User: The target is a lipocalin-like domain-containing protein from Aquimarina, and the binder is a nanobody.

Target: MRIIALMLVLNIFGVLNAQNQTTKKEVLSIFKETLVKSRNFVPEATNEWFFDNTNNDYSKKDTIILNSARSFKRDYCKIINWSFYSNNKFVLEKTDECNEPPTKLVSKNKDSINIKIKELNNATYLNLYNIKGLFETYRILSLKTNKTSDQDNTFDYTLKLLRIE

Starting design: QVQLQESGGGLVQAGGSLRLSCAASGRTSNINSMGWFRQAPGKEREFVAAVFVSDGSTYNADSVKGRFTISRDNAKNTVSLQMNSLKPEDTAVYYCAALVDDDDTDYAEFYWGQGTQVTVSS

Here is the predicted structure of the unmutated complex.
Amino acid sequence: MRIIALMLVLNIFGVLNAQNQTTKKEVLSIFKETLVKSRNFVPEATNEWFFDNTNNDYSKKDTIILNSARSFKRDYCKIINWSFYSNNKFVLEKTDECNEPPTKLVSKNKDSINIKIKELNNATYLNLYNIKGLFETYRILSLKTNKTSDQDNTFDYTLKLLRIE
Amino acid sequence: QVQLQESGGGLVQAGGSLRLSCAASGRTSNINSMGWFRQAPGKEREFVAAVFVSDGSTYNADSVKGRFTISRDNAKNTVSLQMNSLKPEDTAVYYCAALVDDDDTDYAEFYWGQGTQVTVSS
């Protein structure tokens, strides 16, 4: 009886914790881990967040999947990046490396994107601001963390976002 | 448009030094940053170093930290890359790059030079 009750309590906590929203603190920590070395240049290391832009549909998709992956080989050559230079600021980059030399567009320094994170009703939202104000809101659907190397404690991240008008 | 012209490449012994230079011409008033990339045979183009025009801050790839120094000299829109303690793995074509604000869009665009060969022999 008491063992069954304790197991139910642990399962309820486990289920609630597993279904709990990705926290603001967790998101900021991971953004800080994935800072780029140069705001306007792609460094050799994969500190950026990648969206597969093969269909040129970044701005039209309701669900955005961003990967910060050191260990995964990309099989696409049209890319949108979120390139963080602080834990709440990034530049948007659009790259076509299907041919040499690659073409690359970067959001202007004056139009860099600031993120404000809001926790509301068991959900976490990213509010994106440029100099004109709030222009995009995302709800975080998931943030997955995968360890890629035990030797140097290296991780890959997948961030799944739902675009909210 | 912006045109970029590299100079200073060549053959050097391991442990030696080279200084690359890059001059920008054309519509240079909108350049916000300049830098260097390199490409070894069979590899993708990789970042080496960059300098921001606005505040002079610099960034280096980890593979070249402590050995390479990027600087922007007093000649308008010219950058240099001082490469010291060169290793055979630094052998590549080095490309100058400029990031240029487009007044008509919310984007800046990269412009590339033609590249200059650096060969480091053992």

How does it sit?

Advisor: The binder's CDR3 runs along target Lys104 to Lys108, making backbone hydrogen bonds. CDR1, CDR2 and framework residues gather around target Phe41, while binder Arg45 forms a salt bridge with target Glu100. Numbering is sequential along each chain. All structures and binding changes here come from computational prediction, not measurement.

User: What does Tyr107→Trp do?

Advisor: This CDR3 tyrosine lies against target Leu105 and Val106. With tryptophan, the modelled interaction gets stronger, and the variant becomes the parent sequence. The larger ring also reaches target Leu92, Lys94 and Ser107, which probably outweighs contacts lost at target Arg39 and Phe41.

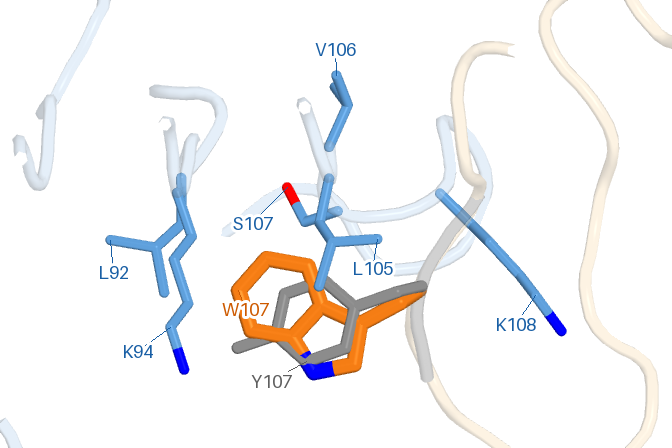
Tyr107→Trp, with the old side chain gray, the new one orange, and target residues including Leu92, Lys94 and Leu105 blue. The close-ups each come from a single predicted structure, whose polar contacts are dashed; a bond that most other predictions lack is treated as absent in the text.

User: And Phe52→Trp/Tyr59→Ala?

Advisor: In CDR2, Phe52 touches target Asn40 and Phe41, and Tyr59 grazes target Ser38. The pair ranks worse. Trp52 keeps only Phe41 and Ala59 has no lasting contact, so either loss could be responsible.

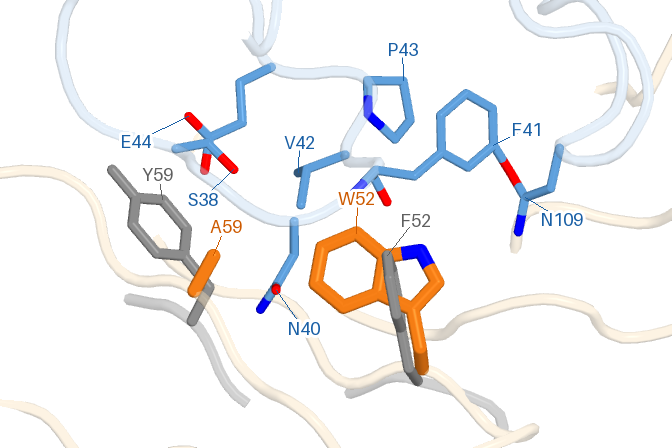
Phe52→Trp/Tyr59→Ala beside target Ser38, Asn40 and Phe41.

User: What about Thr58→Val/Asp106→Asn/Ala108→Phe?

Advisor: Thr58 has no stable contact, while the backbones of Asp106 and Ala108 pair with target Lys108 and Val106. Predicted affinity decreases. Both bonds survive and Phe108 meets target Lys108, but the binder shifts, perhaps to accommodate the ring.

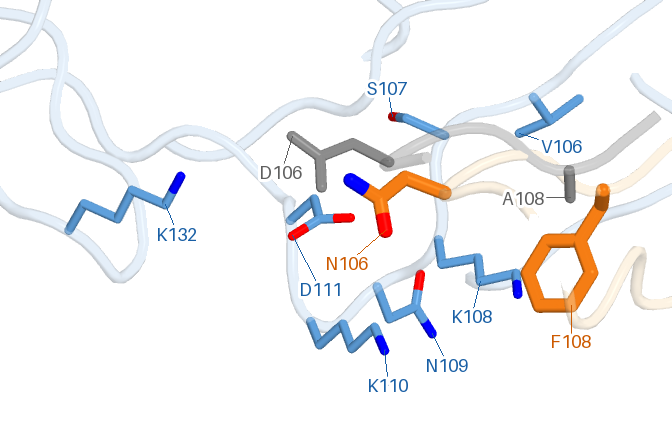
Asp106→Asn/Ala108→Phe near target Val106, Lys108 and Asp111.

User: How does Glu109→Trp fare?

Advisor: Glu109, in CDR3, rests on target Leu105. Predicted binding is weaker. Tryptophan finds no additional partner, and binder Arg45 loses target Pro102, so the bulk seems to add nothing useful.

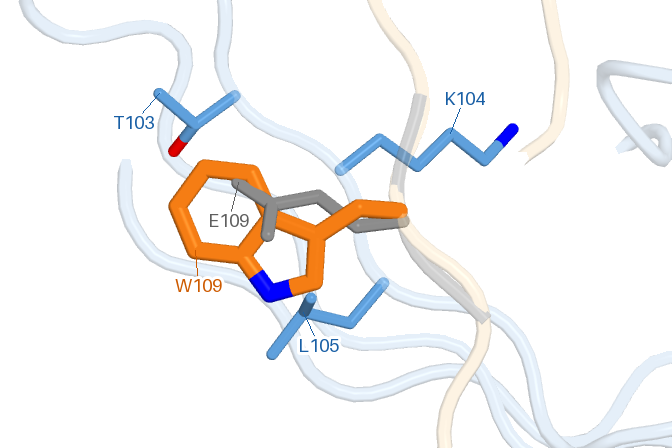
Glu109→Trp beside target Leu105.

User: And Asp101→Ser/Asp106→Gly/Phe110→Leu?

Advisor: Both CDR3 aspartates contact target Lys108, and Phe110 touches target Pro43, Lys104 and Val106. This step ranks worse. Leu110 keeps only Lys104, and binder Asp102 and Thr105 lose their hydrogen bonds to Lys108, although binder Asp103 gains a salt bridge there. The loop may loosen, but no single edit can be blamed.

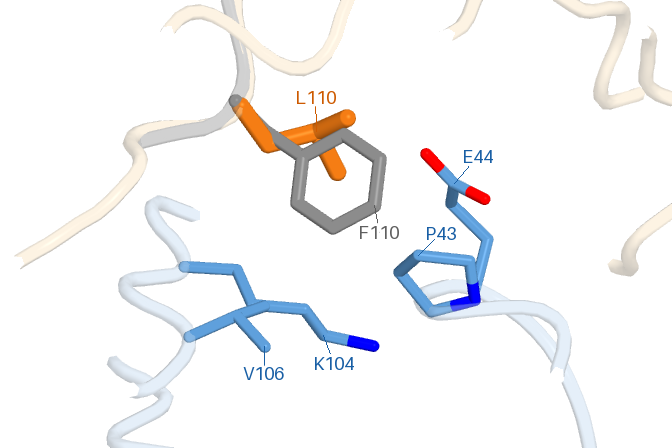
Phe110→Leu among target Pro43, Lys104 and Val106.

User: What happens with Asp103→Glu?

Advisor: Asp103 only brushes target Lys108. Predicted affinity is about unchanged, and the parent sequence stays. Glutamate keeps the same charge and marginal contact.

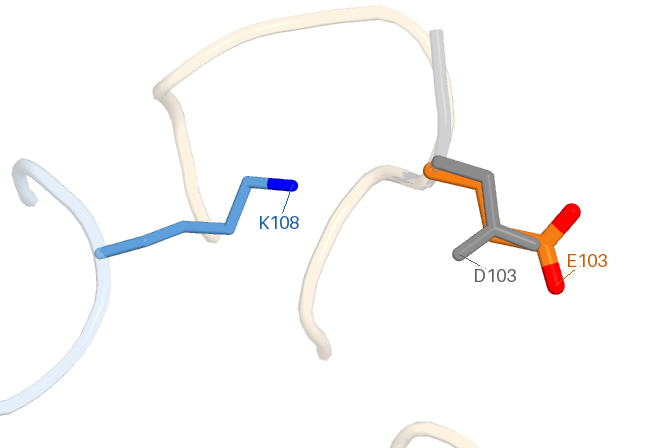
Asp103→Glu near target Lys108.

User: And Ala108→Val?

Advisor: Alanine's backbone pairs with target Val106. The modelled interaction gets weaker. That bond persists and binder Asp101 gains a salt bridge, but binder Leu99 leaves Val106 and Asp106 loses its bond to target Lys108. Branching so near the backbone may disturb neighbouring packing.

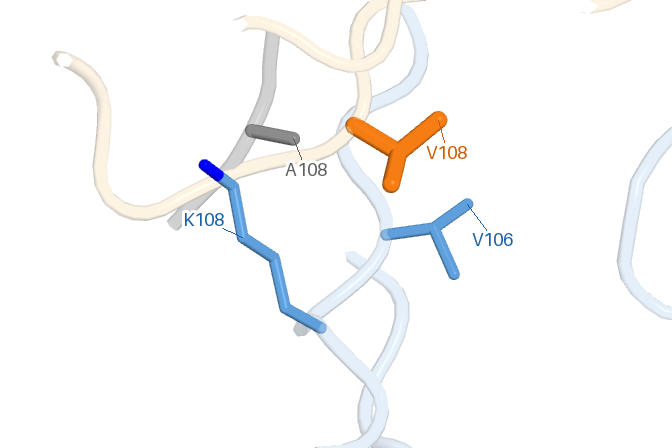
Ala108→Val beside target Val106 and Lys108.

User: What about Phe52→Leu/Phe110→Leu?

Advisor: Phe52 contacts target Asn40 and Phe41; Phe110 contacts target Pro43, Lys104 and Val106. Predicted affinity increases, and both edits enter the parent sequence. Leu52 keeps Asn40, Leu110 keeps Lys104, and both Leu110 and framework Phe37 now touch Phe41. Smaller hydrophobic side chains may let that target ring settle in better.

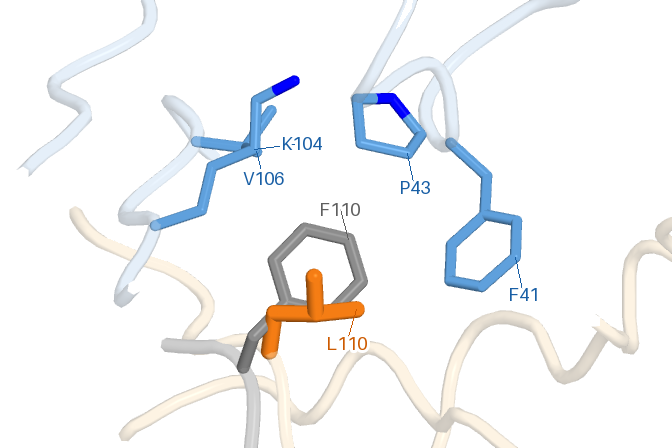
Phe110→Leu with target Phe41, Pro43, Lys104 and Val106.

User: And Asp106→Gly alone?

Advisor: Asp106 bonds to the backbone of target Lys108, near the like-charged target Asp111. Predicted binding is far weaker. The repulsion goes, but the binder shifts, and its residues 102 and 106 lose their bonds to Lys108. Glycine probably makes the loop too flexible.

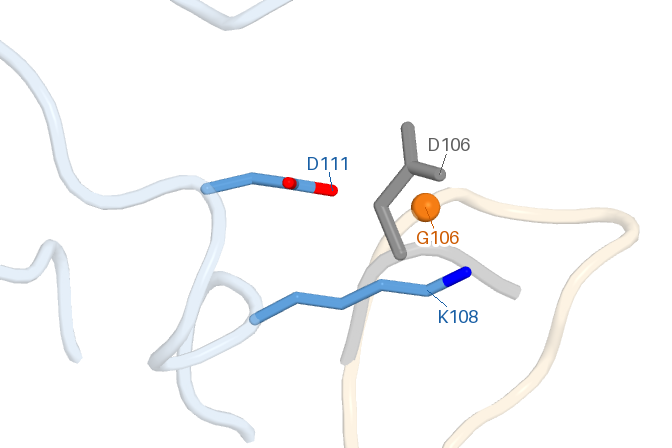
Asp106→Gly near target Lys108 and Asp111.

User: What does Trp107→Tyr/Ala108→Val do?

Advisor: Trp107 spans target Leu92, Lys94 and Leu105 to Ser107, and Ala108 pairs with target Val106. The variant ranks far worse and cannot be placed reliably. Each residue was the poorer option individually, so their costs plausibly combine.

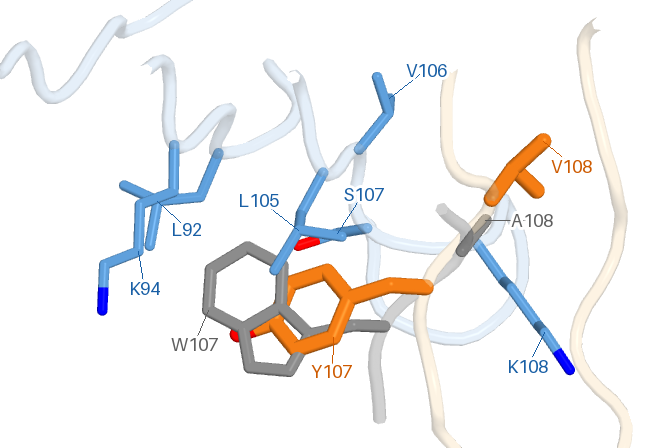
Trp107→Tyr/Ala108→Val with target Leu92, Lys94 and Val106.

User: And Asp101→Gly/Trp107→Asp/Leu110→Ile?

Advisor: Asp101 touches target Lys108, Trp107 covers the patch around target Leu92, and Leu110 meets target Phe41 and Lys104. This is expected to be a much weaker binder. No dependable pose emerges, though replacing a broad ring with a small charged group is a likely contributor.

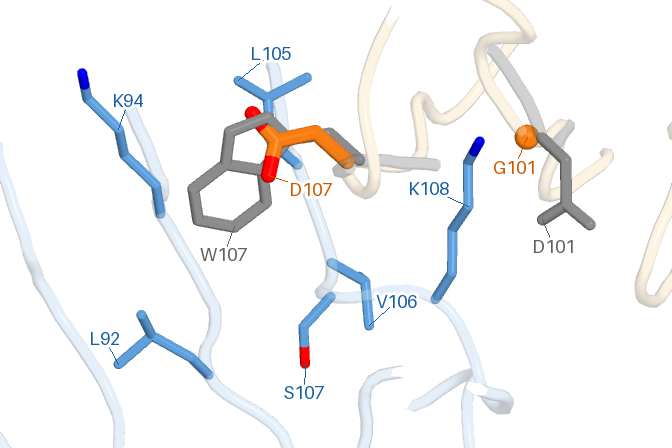
Asp101→Gly/Trp107→Asp laid onto the parent sequence's pose, near target Leu92, Leu105 and Lys108.

User: How about Gly35→Met/Ala97→Ser?

Advisor: Gly35 in CDR1 skims target Phe41, and Ala97 in CDR3 lies against it. The ranking holds about level, so neither edit is kept. Met35 gains contact with Phe41 while binder positions 37, 97 and 110 lose it, possibly an even trade.

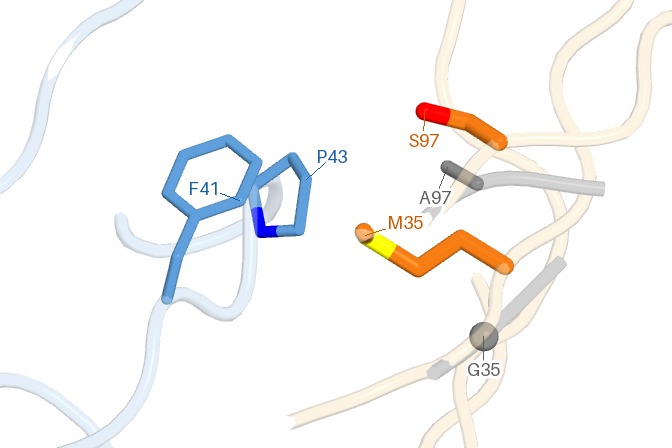
Gly35→Met/Ala97→Ser beside target Phe41 and Pro43.

User: And Leu99→Asn/Asp101→Asn?

Advisor: In CDR3, Leu99 sits among target Asn40, Phe41 and Val106, with Asp101 against target Lys108. Predicted affinity decreases sharply, leaving no trustworthy pose. A polar amide may suit that greasy site poorly, and removing the charge beside lysine could also matter.

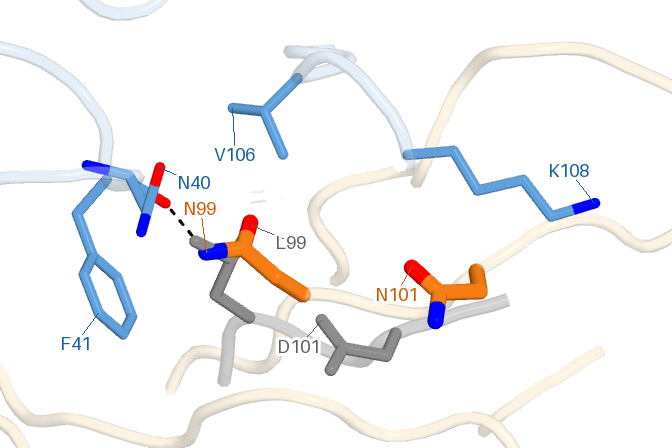
Leu99→Asn/Asp101→Asn with target Phe41, Val106 and Lys108.

User: What about Tyr59→Phe/Asp101→Asn/Asp106→Tyr?

Advisor: Tyr59 touches target Ser38, and both aspartates contact target Lys108. The modelled interaction gets weaker. Tyr106 keeps the backbone bond and reaches target Ser107 and Asp111, but binder Trp107 loses target Lys94. That loss, or less negative charge around Lys108, may explain it.

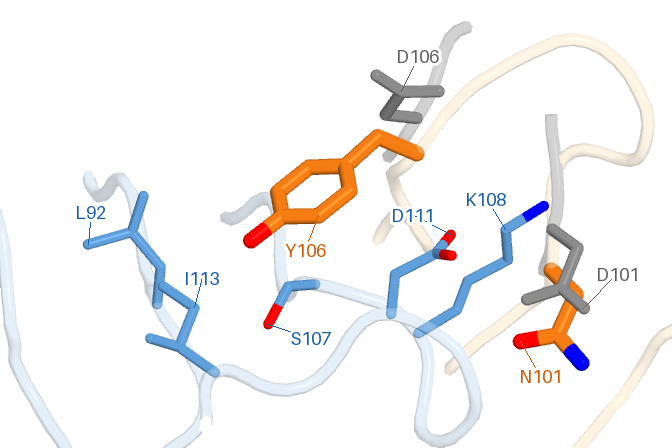
Asp101→Asn/Asp106→Tyr near target Ser107, Lys108 and Asp111.

User: And Thr105→Leu/Ala108→Met/Glu109→Gln?

Advisor: Thr105 and Ala108 make backbone bonds to target Lys108 and Val106, and Glu109 touches target Leu105. Predicted binding is stronger, making this the parent sequence. Met108 lies across Val106 and Lys108, and binder Asp101 gains a salt bridge to that lysine, while Asp106 loses its backbone bond. Those last two changes also accompanied Ala108→Val, so methionine's unbranched reach is a likelier explanation, though the edits are not separated.

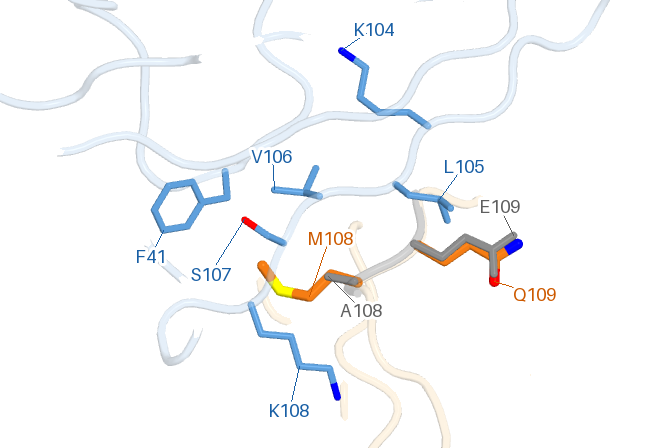
Ala108→Met/Glu109→Gln along target Leu105, Val106 and Lys108.

User: What does Tyr59→His do?

Advisor: Tyr59 rests against target Ser38. Predicted binding is much the same, and tyrosine stays. Histidine touches target Phe41 instead, apparently a comparable contact.

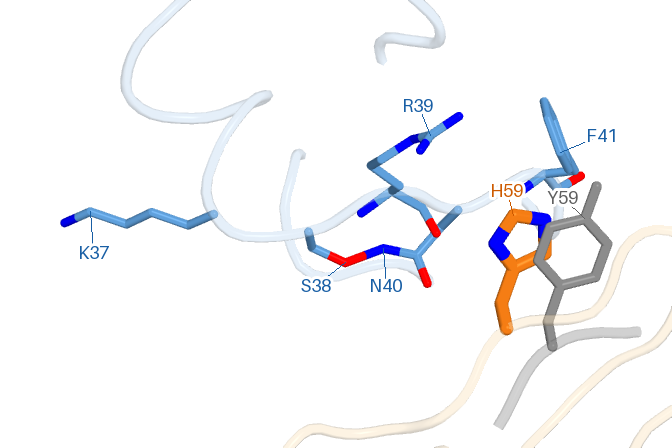
Tyr59→His near target Ser38 and Phe41.

User: Which design is best overall, and what does this target want?

Advisor: The best carries Phe52→Leu/Thr105→Leu/Tyr107→Trp/Ala108→Met/Glu109→Gln/Phe110→Leu. It ranks far better than the start, with moderate confidence in its predicted interface.

Final design: QVQLQESGGGLVQAGGSLRLSCAASGRTSNINSMGWFRQAPGKEREFVAAVLVSDGSTYNADSVKGRFTISRDNAKNTVSLQMNSLKPEDTAVYYCAALVDDDDLDWMQLYWGQGTQVTVSS

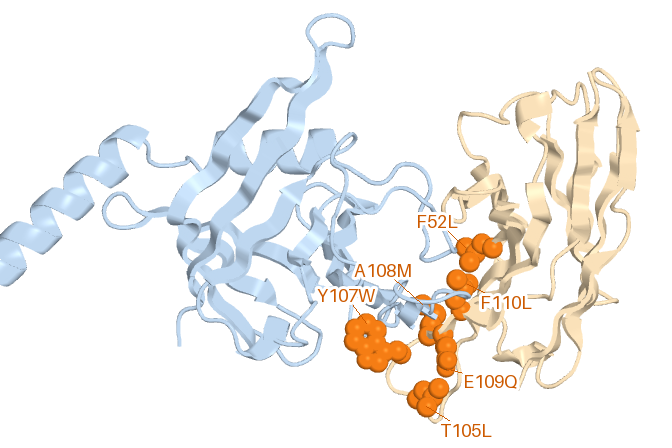
The final complex, target pale blue and binder pale orange, with side chains changed from the start as orange spheres.

The predictions favor a CDR3 whose backbone pairs with target Lys104 and Val106, with tryptophan at binder position 107 reaching target Leu92 and Lys94. From combined edits, they also favor leucine at binder positions 52, 99 and 110 around target Phe41, a flexible hydrophobic chain at 108, and aspartate at 101 facing target Lys108. Framework Arg45 and Trp112 cover target Glu100 to Pro102, but remain untested.

They disfavor glycine at binder position 106, valine at 108 and tryptophan at 109 and, less certainly, a polar residue at 99 or an acid at 107.